# Minibinder design against a UspA domain-containing protein from Aquificota

Target sequence: MVKIQKILVNIDLTTSAVKAVEWGKTLASLSNAELILFYDMEEVKSVGDYANLFAFPVEVDLEEKTKEKVKKALERYLKDFEGKFKYEFFCCGKDNLSKYIQENNVDLAILSEKYMSAVSKISCPVLITK

Starting binder sequence: SKEEAKKLRDEIKKLLEKYLKLADDNGDEQAKGNLLYMKAMMNGYGDSFSEKELKQLIEMIEFGIRLEAQ

Backbone model:
């Protein structure tokens, strides 16, 4: 019998992340697992680097603003979830998702279909939401 | 290419107008000021950006739109 203790949902600032979160909530509730809401901070770093490169105004708190917006965007979908969950804002480098999964013994990863290309590097079972 | 760079600059113009509308709807005066600056920079220096740089600008602006839309 497979024991599931950690379920990861890969999130972003798009509506496709909502379906992945809802599936994560359901499966975490059924398995009594911790739900990990994973956000890859590499995009935020890249945007900051581009702003500096072009000498555009740099928002000093871009990282914190992004974290606040992600949490706010998802709070209404998580308010009915009674299990353990946490946000993981992971930085930085190449292949952050697969690194985190391996390093933290994630048992199941839930991704929207736009992240299909990441599947080959992930060391646990993957559920793709459409 | 010269044609591809023009297409990217036109896309940036469209994205900046979309972002400005969102910022205005939200009352986000800091974003509005930054975007007017970016618009002026594109009007004055847009032709000096390489195709790679234009793609980086698009990525940056699209991310800002996603944040503003939350």
């Amino acid at each position: 019998m497979v024991k599931i203790q950690k379920i990861l949902v890969n999130i972003d600032l798009t509506t496709s992340a909502v379906k992945a979160v809802e599936w994560g909530k359901t499966l975490a509730s059924l398995s009594n697992a911790e739900l990990i809401l994973f956000y890859d901070m590499e995009e935020v770093k890249s945007v900051g680097d581009y702003a500096n490169l072009f000498a555009f105004p740099v928002e000093v708190d871009l990282e914190e603003k992004t974290k606040e917006k992600v949490k706010k965007a998802l709070e209404r979908y998580l308010k009915d979830f009674e299990g353990k969950f946490k946000y993981e804002f992971f930085c930085c480098g190449k292949d952050n998702l697969s690194k985190y999964i391996q390093e933290n013994n994630v048992d199941l990863a839930i991704l929207s279909e736009k992240y299909m290309s990441a599947v080959s590097k992930i060391s646990c079972p993957v559920l793709i939401t459409k | 290419s010269k044609e591809e760079a023009k297409k990217l600059r036109d896309e940036i113009k469209k994205l900046l107008e979309k972002y400005l509308k969102l910022a205005d709807d939200n009352g986000d005066e800091q974003a509005k000021g930054n975007l007017l600056y970016m618009k002026a920079m594109m009007n004055g220096y847009g032709d000096s950006f390489s195709e790679k740089e234009l793609k980086q600008l698009i990525e940056m602006i699209e991310f800002g739109i996603r944040l503003e839309a939350q």

Every structure and binding effect described here is a computational prediction, not a measurement.

## Helix 3 and its neighbors on helix 2

Step 1 applies E59M+R66N+Q70I to the starting binder, the first incumbent, and comes out far behind in the prediction. Originally, binder E59 hydrogen-bonds to target Y50, R66 forms a salt bridge with target E43, and Q70 hydrogen-bonds to the backbone of target L13. The variant cannot be placed reliably, perhaps because these polar links are all removed together.

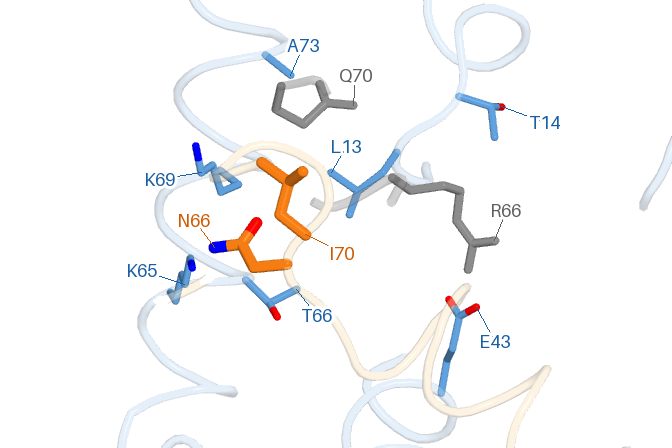
Q70I and R66N, overlaid on the earlier pose, with old side chains gray, new ones orange and target residues, including L13, E43 and K69, blue. Here and below, any dashes link polar atoms that lie close in one sampled model; the description keeps to bonds found in a majority of the models.

In step 2, Y37L+L67F is strongly disfavored by the calculation. Binder Y37 on helix 2 rests against target F56 and P57, while L67 on helix 3 meets target L13, T66 and K69. No dependable arrangement emerges afterward, so both the lost ring and the added bulk remain possible causes.

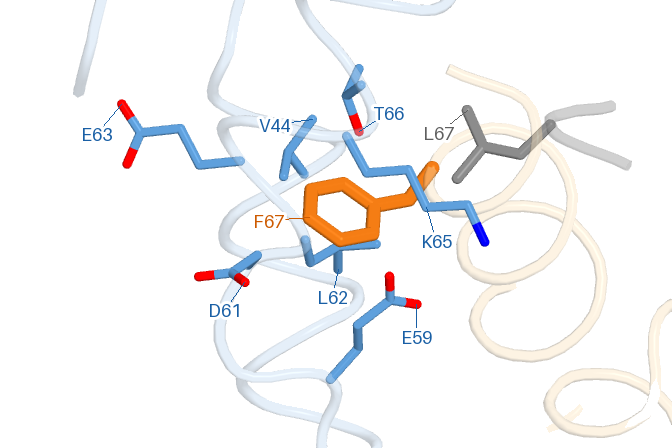
L67F, superimposed on the earlier pose, near target L62, K65 and T66.

Step 3, E53R+E59D, comes out behind. In the incumbent, helix 3 residues E53 and E59 touch target F54 and Y50, respectively. Arginine reverses a charge and aspartate shortens the reach toward Y50, but the variant's placement is too uncertain to show which matters.

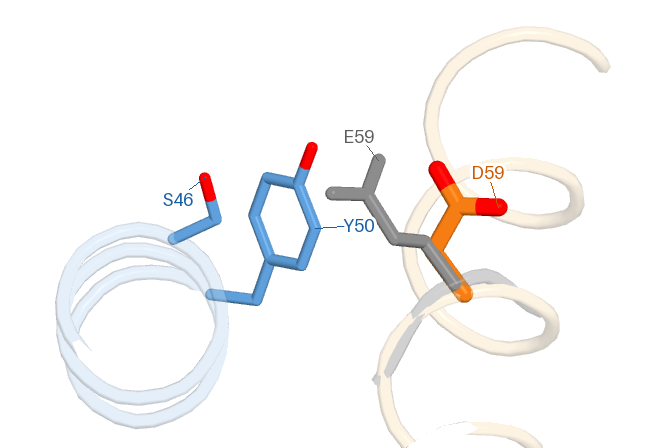
E59D beside target S46 and Y50.

K32R+M38F+Q56M, step 4, comes out about level and is not kept. Binder position 32 has no lasting target contact with either side chain. F38 meets target F56 as the methionine did, M56 retains the glutamine's contacts with target Y50 and F54, and binder M60 now also reaches F54. These positions appear to tolerate this set of replacements.

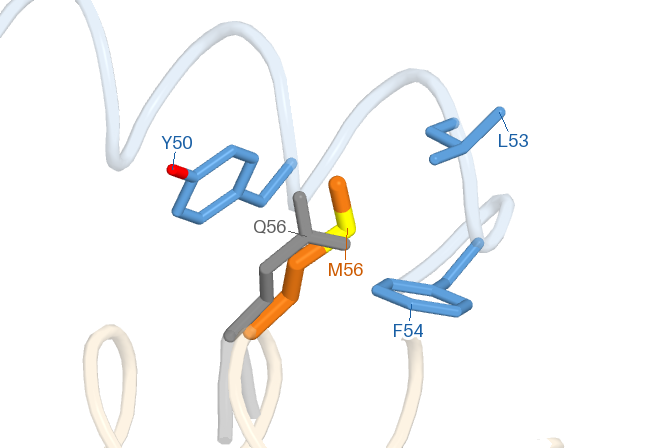
Q56M with target Y50, L53 and F54.

Step 5 introduces E59G+M60L+F63R and falls far behind. Beforehand, binder E59 bonds to target Y50, M60 nestles among target Y50, A51 and F56, and F63 covers target L13, E43, V44 and V47. The variant finds no convincing fit. A charge on this largely nonpolar patch is a plausible cause, though glycine may also loosen helix 3 and branched leucine may fit poorly.

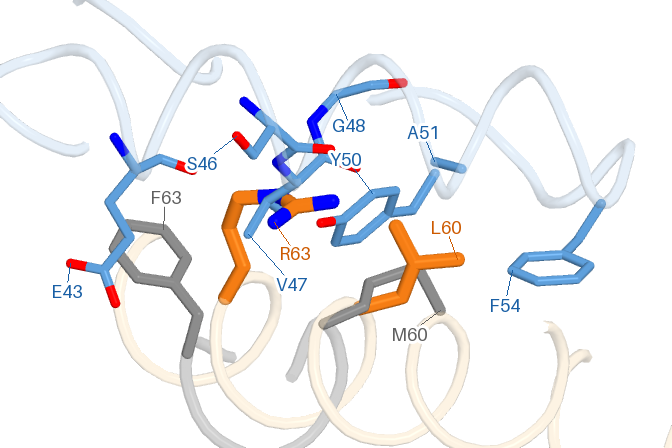
F63R and M60L, laid over the earlier pose, with target E43, V47, Y50 and A51.

With Q56M+L57I+Q70P, step 6 comes out ahead and becomes the incumbent. Binder M56 adds target L53 to the glutamine's contacts with Y50 and F54, and I57 keeps the leucine's contacts with target F54 and F56. Terminal P70 gives up the bond to target L13 and only grazes K69.

Elsewhere, binder Q30 gains a hydrogen bond to the backbone of target V60, F63 reaches target T66, and E68 forms a salt bridge with target K65, while binder E59 loses its bond to Y50. Broader nonpolar coverage may help, but Q56M also appeared in the level result of step 4, so it cannot be credited alone.

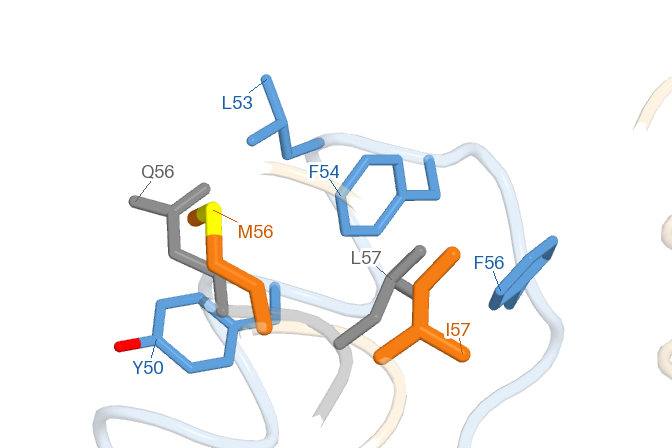
Q56M and L57I against target Y50, L53, F54 and F56.

N34E+F63H, in step 7, is heavily disfavored. Binder N34 on helix 2 lies against target P57, and F63 against target E43, V44, V47 and T66. The variant has no well-defined position on the target. Histidine's smaller, more polar ring probably suits the valines less, although the new charge at 34 could contribute.

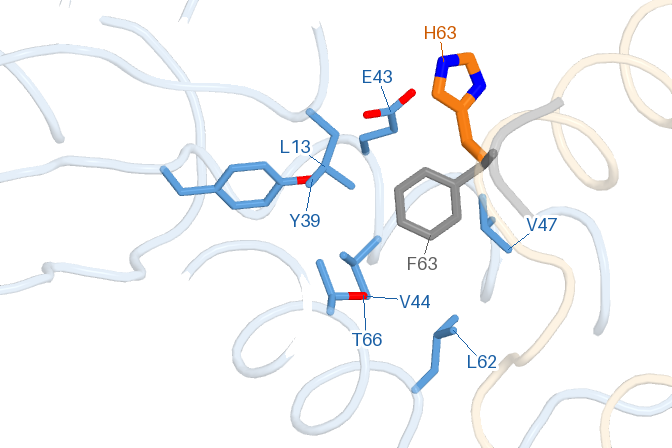
F63H, overlaid on the earlier pose, among target E43, V44, V47 and T66.

## The periphery and the patch around target Y50 and F54

Step 8, Y19A+N43K, is favored by the calculation, and both changes carry forward. Neither binder position, on helices 1 and 2 respectively, holds a steady target contact before or after. Binder E59 regains its hydrogen bond to target Y50, but the contacts do not clearly explain the gain, which may be indirect.

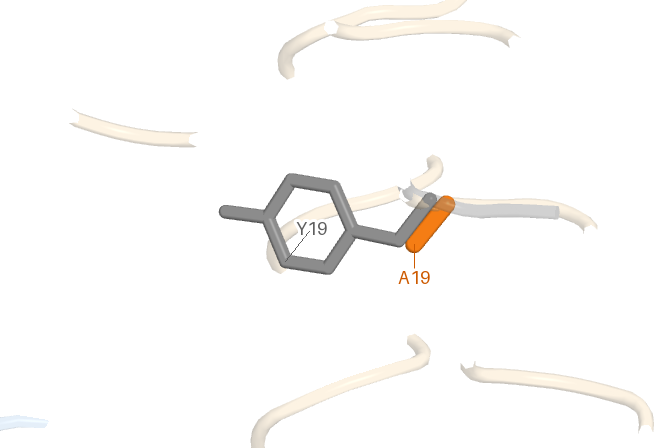
Y19A, with no target residue near enough to be drawn.

E53R+M56L leaves step 9 far behind in the prediction. Binder R53 still touches target F54 and adds a hydrogen bond to its backbone, while L56, like the methionine, meets target Y50 and F54. However, binder Y37, F49 and F63 lose contact with target F56, F54 and T66, respectively. The local bond may come at the cost of the wider fit.

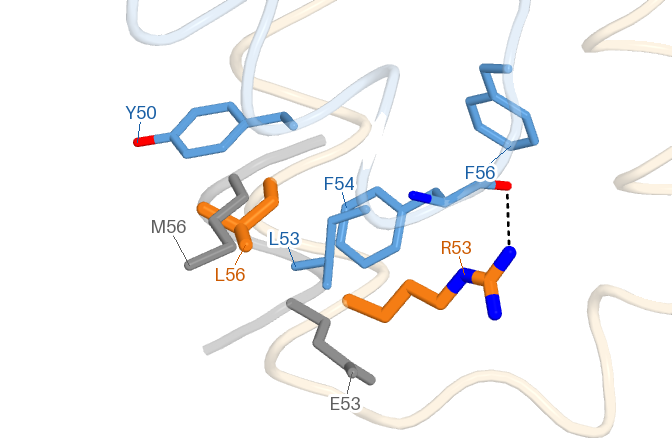
M56L and E53R near target Y50, L53, F54 and F56.

In step 10, F49Y+E59A comes out ahead and becomes the incumbent. Binder loop residue Y49 rests on target F54 as the phenylalanine did. A59 gives up the hydrogen bond to target Y50 and scarcely reaches that ring, while binder F63 picks up contact with target V44. The bond to Y50 thus seems dispensable, though neither change is tested alone.

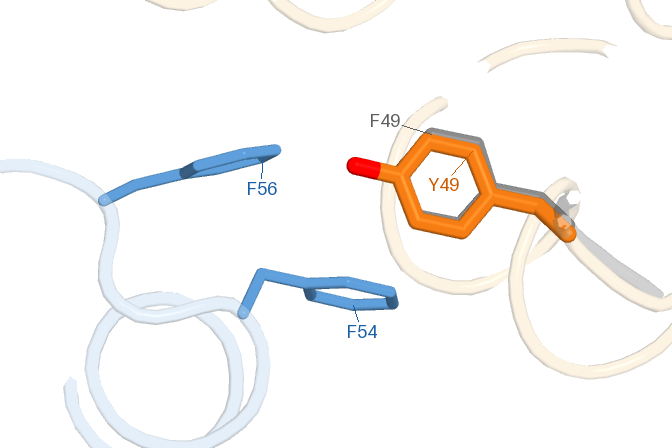
F49Y next to target F54 and F56.

Step 11 tests Q30E+M56F, which is disfavored. Binder E30 preserves the glutamine's bond to the backbone of target V60 but brings a negative charge beside target E59. Phenylalanine at binder position 56 keeps the methionine's contacts with target Y50, L53 and F54, while binder F63 loses target V44. Charge repulsion is a reasonable explanation, but the larger ring may share responsibility.

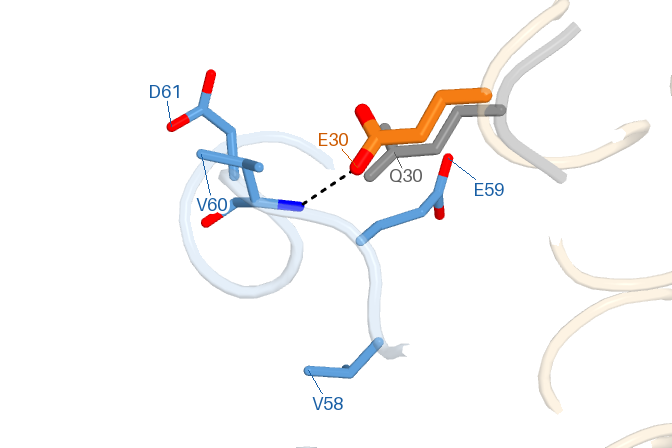
Q30E alongside target V58, E59, V60 and D61.

## The C-terminal end of helix 3

M41E+F63I, step 12, finishes far behind. In the incumbent, M41 touches target F56 and F63 spans target E43, V44, V47 and T66. No reliable complex is predicted for the variant. Glutamate is probably a poor partner for the nonpolar F56, and isoleucine lacks the broad, flat face of the ring it replaces.

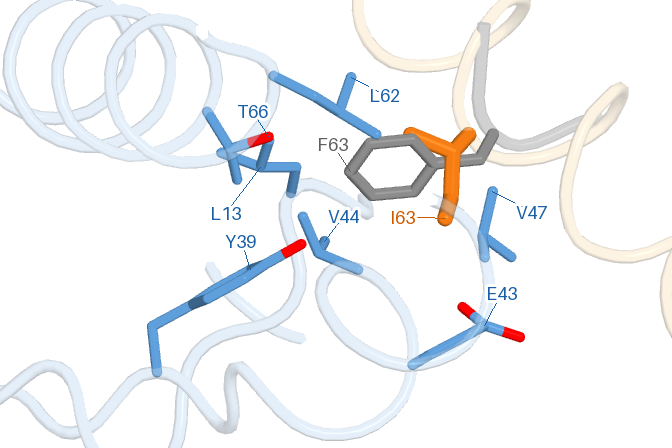
F63I with target E43, V44, V47 and T66.

Step 13 makes the changes E68Y+P70V, and the calculation strongly disfavors them. Binder Y68 loses the salt bridge with target K65 and merely brushes K65 and K69. Position 70 trades its faint contact with target K69 for one with A73, and the backbone of binder A69 loses its hydrogen bond to K69. The new nonpolar contact apparently cannot replace the polar links to these lysines.

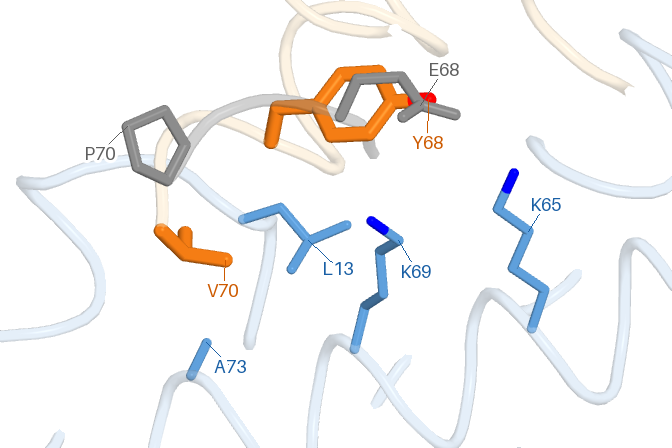
E68Y and P70V near target K65, K69 and A73.

In step 14, E53F+L67Y comes out far behind. Binder position 53 stays against target F54. Y67 keeps the leucine's contact with target K69 and gains a backbone hydrogen bond to it, but both Y67 and binder F63 lose target T66. The salt bridge from binder D28 to target K65 and the bond from Q30 to target V60 also disappear, suggesting that the bulkier residues shift the binder.

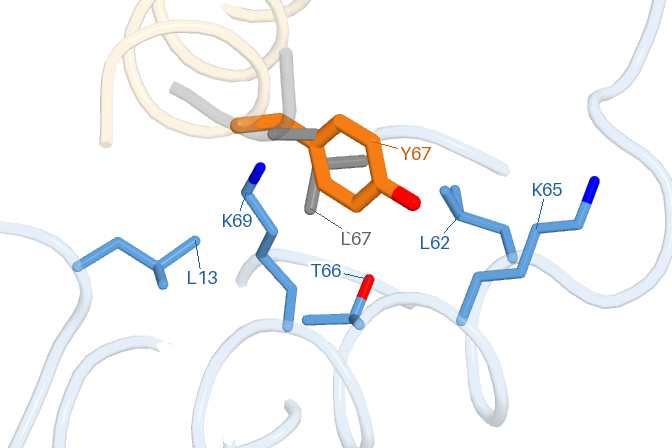
L67Y among target L13, L62, K65, T66 and K69.

N34V+L67F is sharply disfavored in step 15. Binder V34 retains contact with target P57, while F67 keeps target T66 and K69, reaches K65 and adds a backbone hydrogen bond to K69. Binder Q30 gains a bond to target K65, but D28 and E68 lose their salt bridges to it, and F63 loses target T66. Together with steps 2 and 14, this suggests that a ring at 67 crowds the site, although it never appears as the sole change.

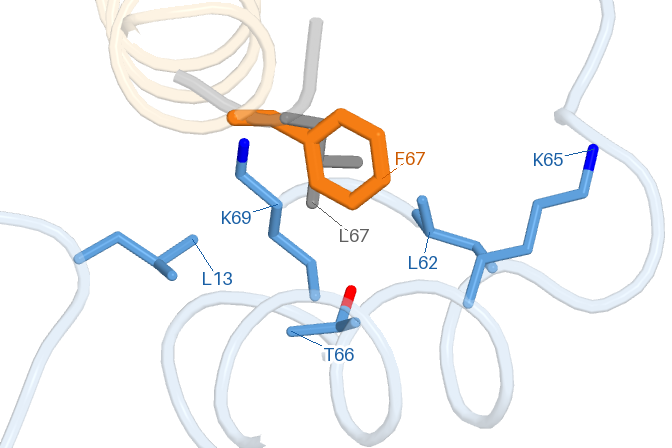
L67F beside target K65, T66 and K69.

## The contacts around target F56

Step 16, A59L+M60R, falls far behind in the prediction. Binder L59 makes fuller contact with target Y50 than alanine does. R60 leaves the methionine's place among target Y50, A51 and F56, instead touching V47, bonding to the backbone of P57 and forming a salt bridge with target E59. Binder N34 also bonds to that glutamate and binder D28 no longer sits close to it, but Y37 loses target F56. These polar gains seem not to repay the lost nonpolar packing.

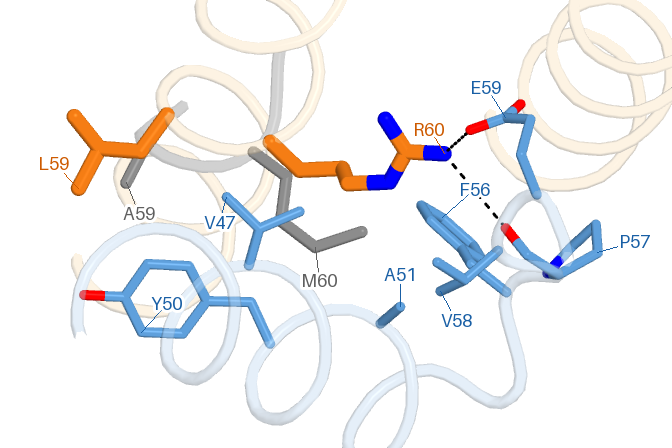
M60R and A59L with target V47, Y50, F56, P57 and E59.

For step 17, D28W+M60T is strongly disfavored. Binder loop residue D28 pairs with target K65, despite lying near the like-charged target E59, and M60 contacts target Y50, A51 and F56. The variant's position cannot be established. Tryptophan cannot form the salt bridge, and threonine is probably too short and polar to fill the methionine's space.

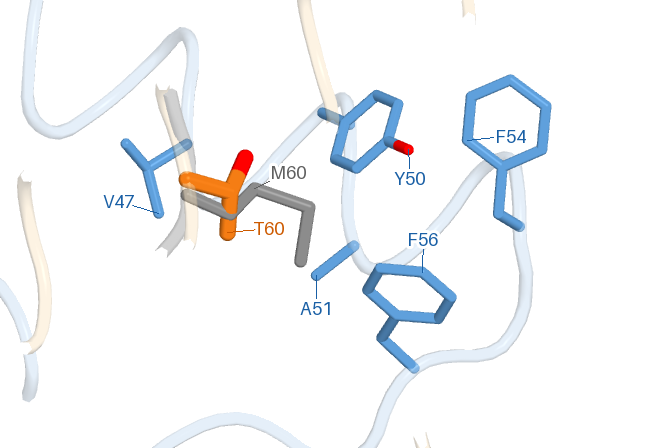
M60T near target Y50, A51, F54 and F56.

Step 18 combines M38L+I57L and comes out far behind. Binder L38 still meets target F56, whereas L57 keeps target F54 but loses F56. Leucine at 57 reached both rings in the starting design, so its fit may depend on its neighbors. This small contact difference does not readily explain so large a drop.

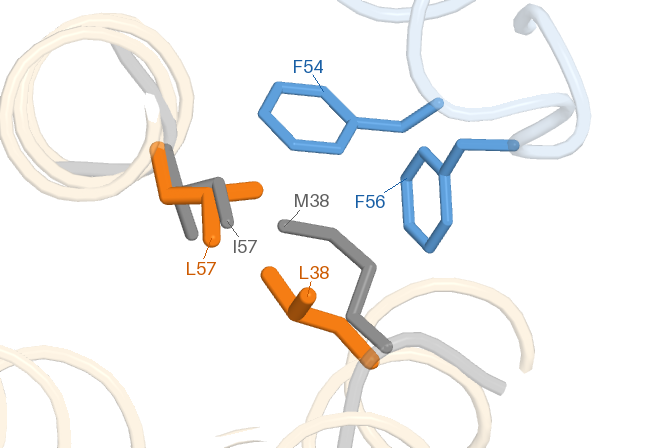
I57L and M38L against target F54 and F56.

## The whole interface

The best design is the incumbent from step 10, carrying Y19A+N43K+F49Y+Q56M+L57I+E59A+Q70P. It comes out far ahead of the start in the prediction, and its interface is modelled with confidence.

Final binder sequence: SKEEAKKLRDEIKKLLEKALKLADDNGDEQAKGNLLYMKAMMKGYGDSYSEKELKMIIAMIEFGIRLEAP

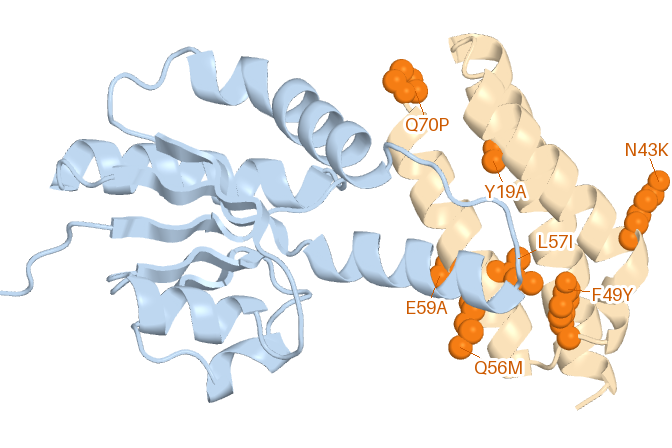
The final complex, with the target pale blue, the binder pale orange and side chains that differ from the start shown as orange spheres.

The predictions favor a largely nonpolar binder face around target Y50, F54 and F56. Binder Y37, M38 and M41 cover F56, an aromatic residue at 49 meets F54, I57 spans both rings, and flexible methionines at 56 and 60 extend the surface to Y50. Farther along helix 3, they favor phenylalanine at 63 against target V44 and V47, and leucine at 67 against target T66 and K69. Polar residues border this face: binder D28 and E68 pair with target K65, R66 pairs with target E43, and neutral Q30 bonds to the backbone of target V60. Alanine suffices at binder position 59.

Because every step combines changes, the cautions for single positions are inferences. The calculation disfavors designs with charged or polar residues at binder positions 41, 60 or 63, isoleucine at 63, a ring at 67, or an added acid beside target E59. It also disfavors variants that gain new contacts while giving up the packing around target F56 or the salt bridges to target K65.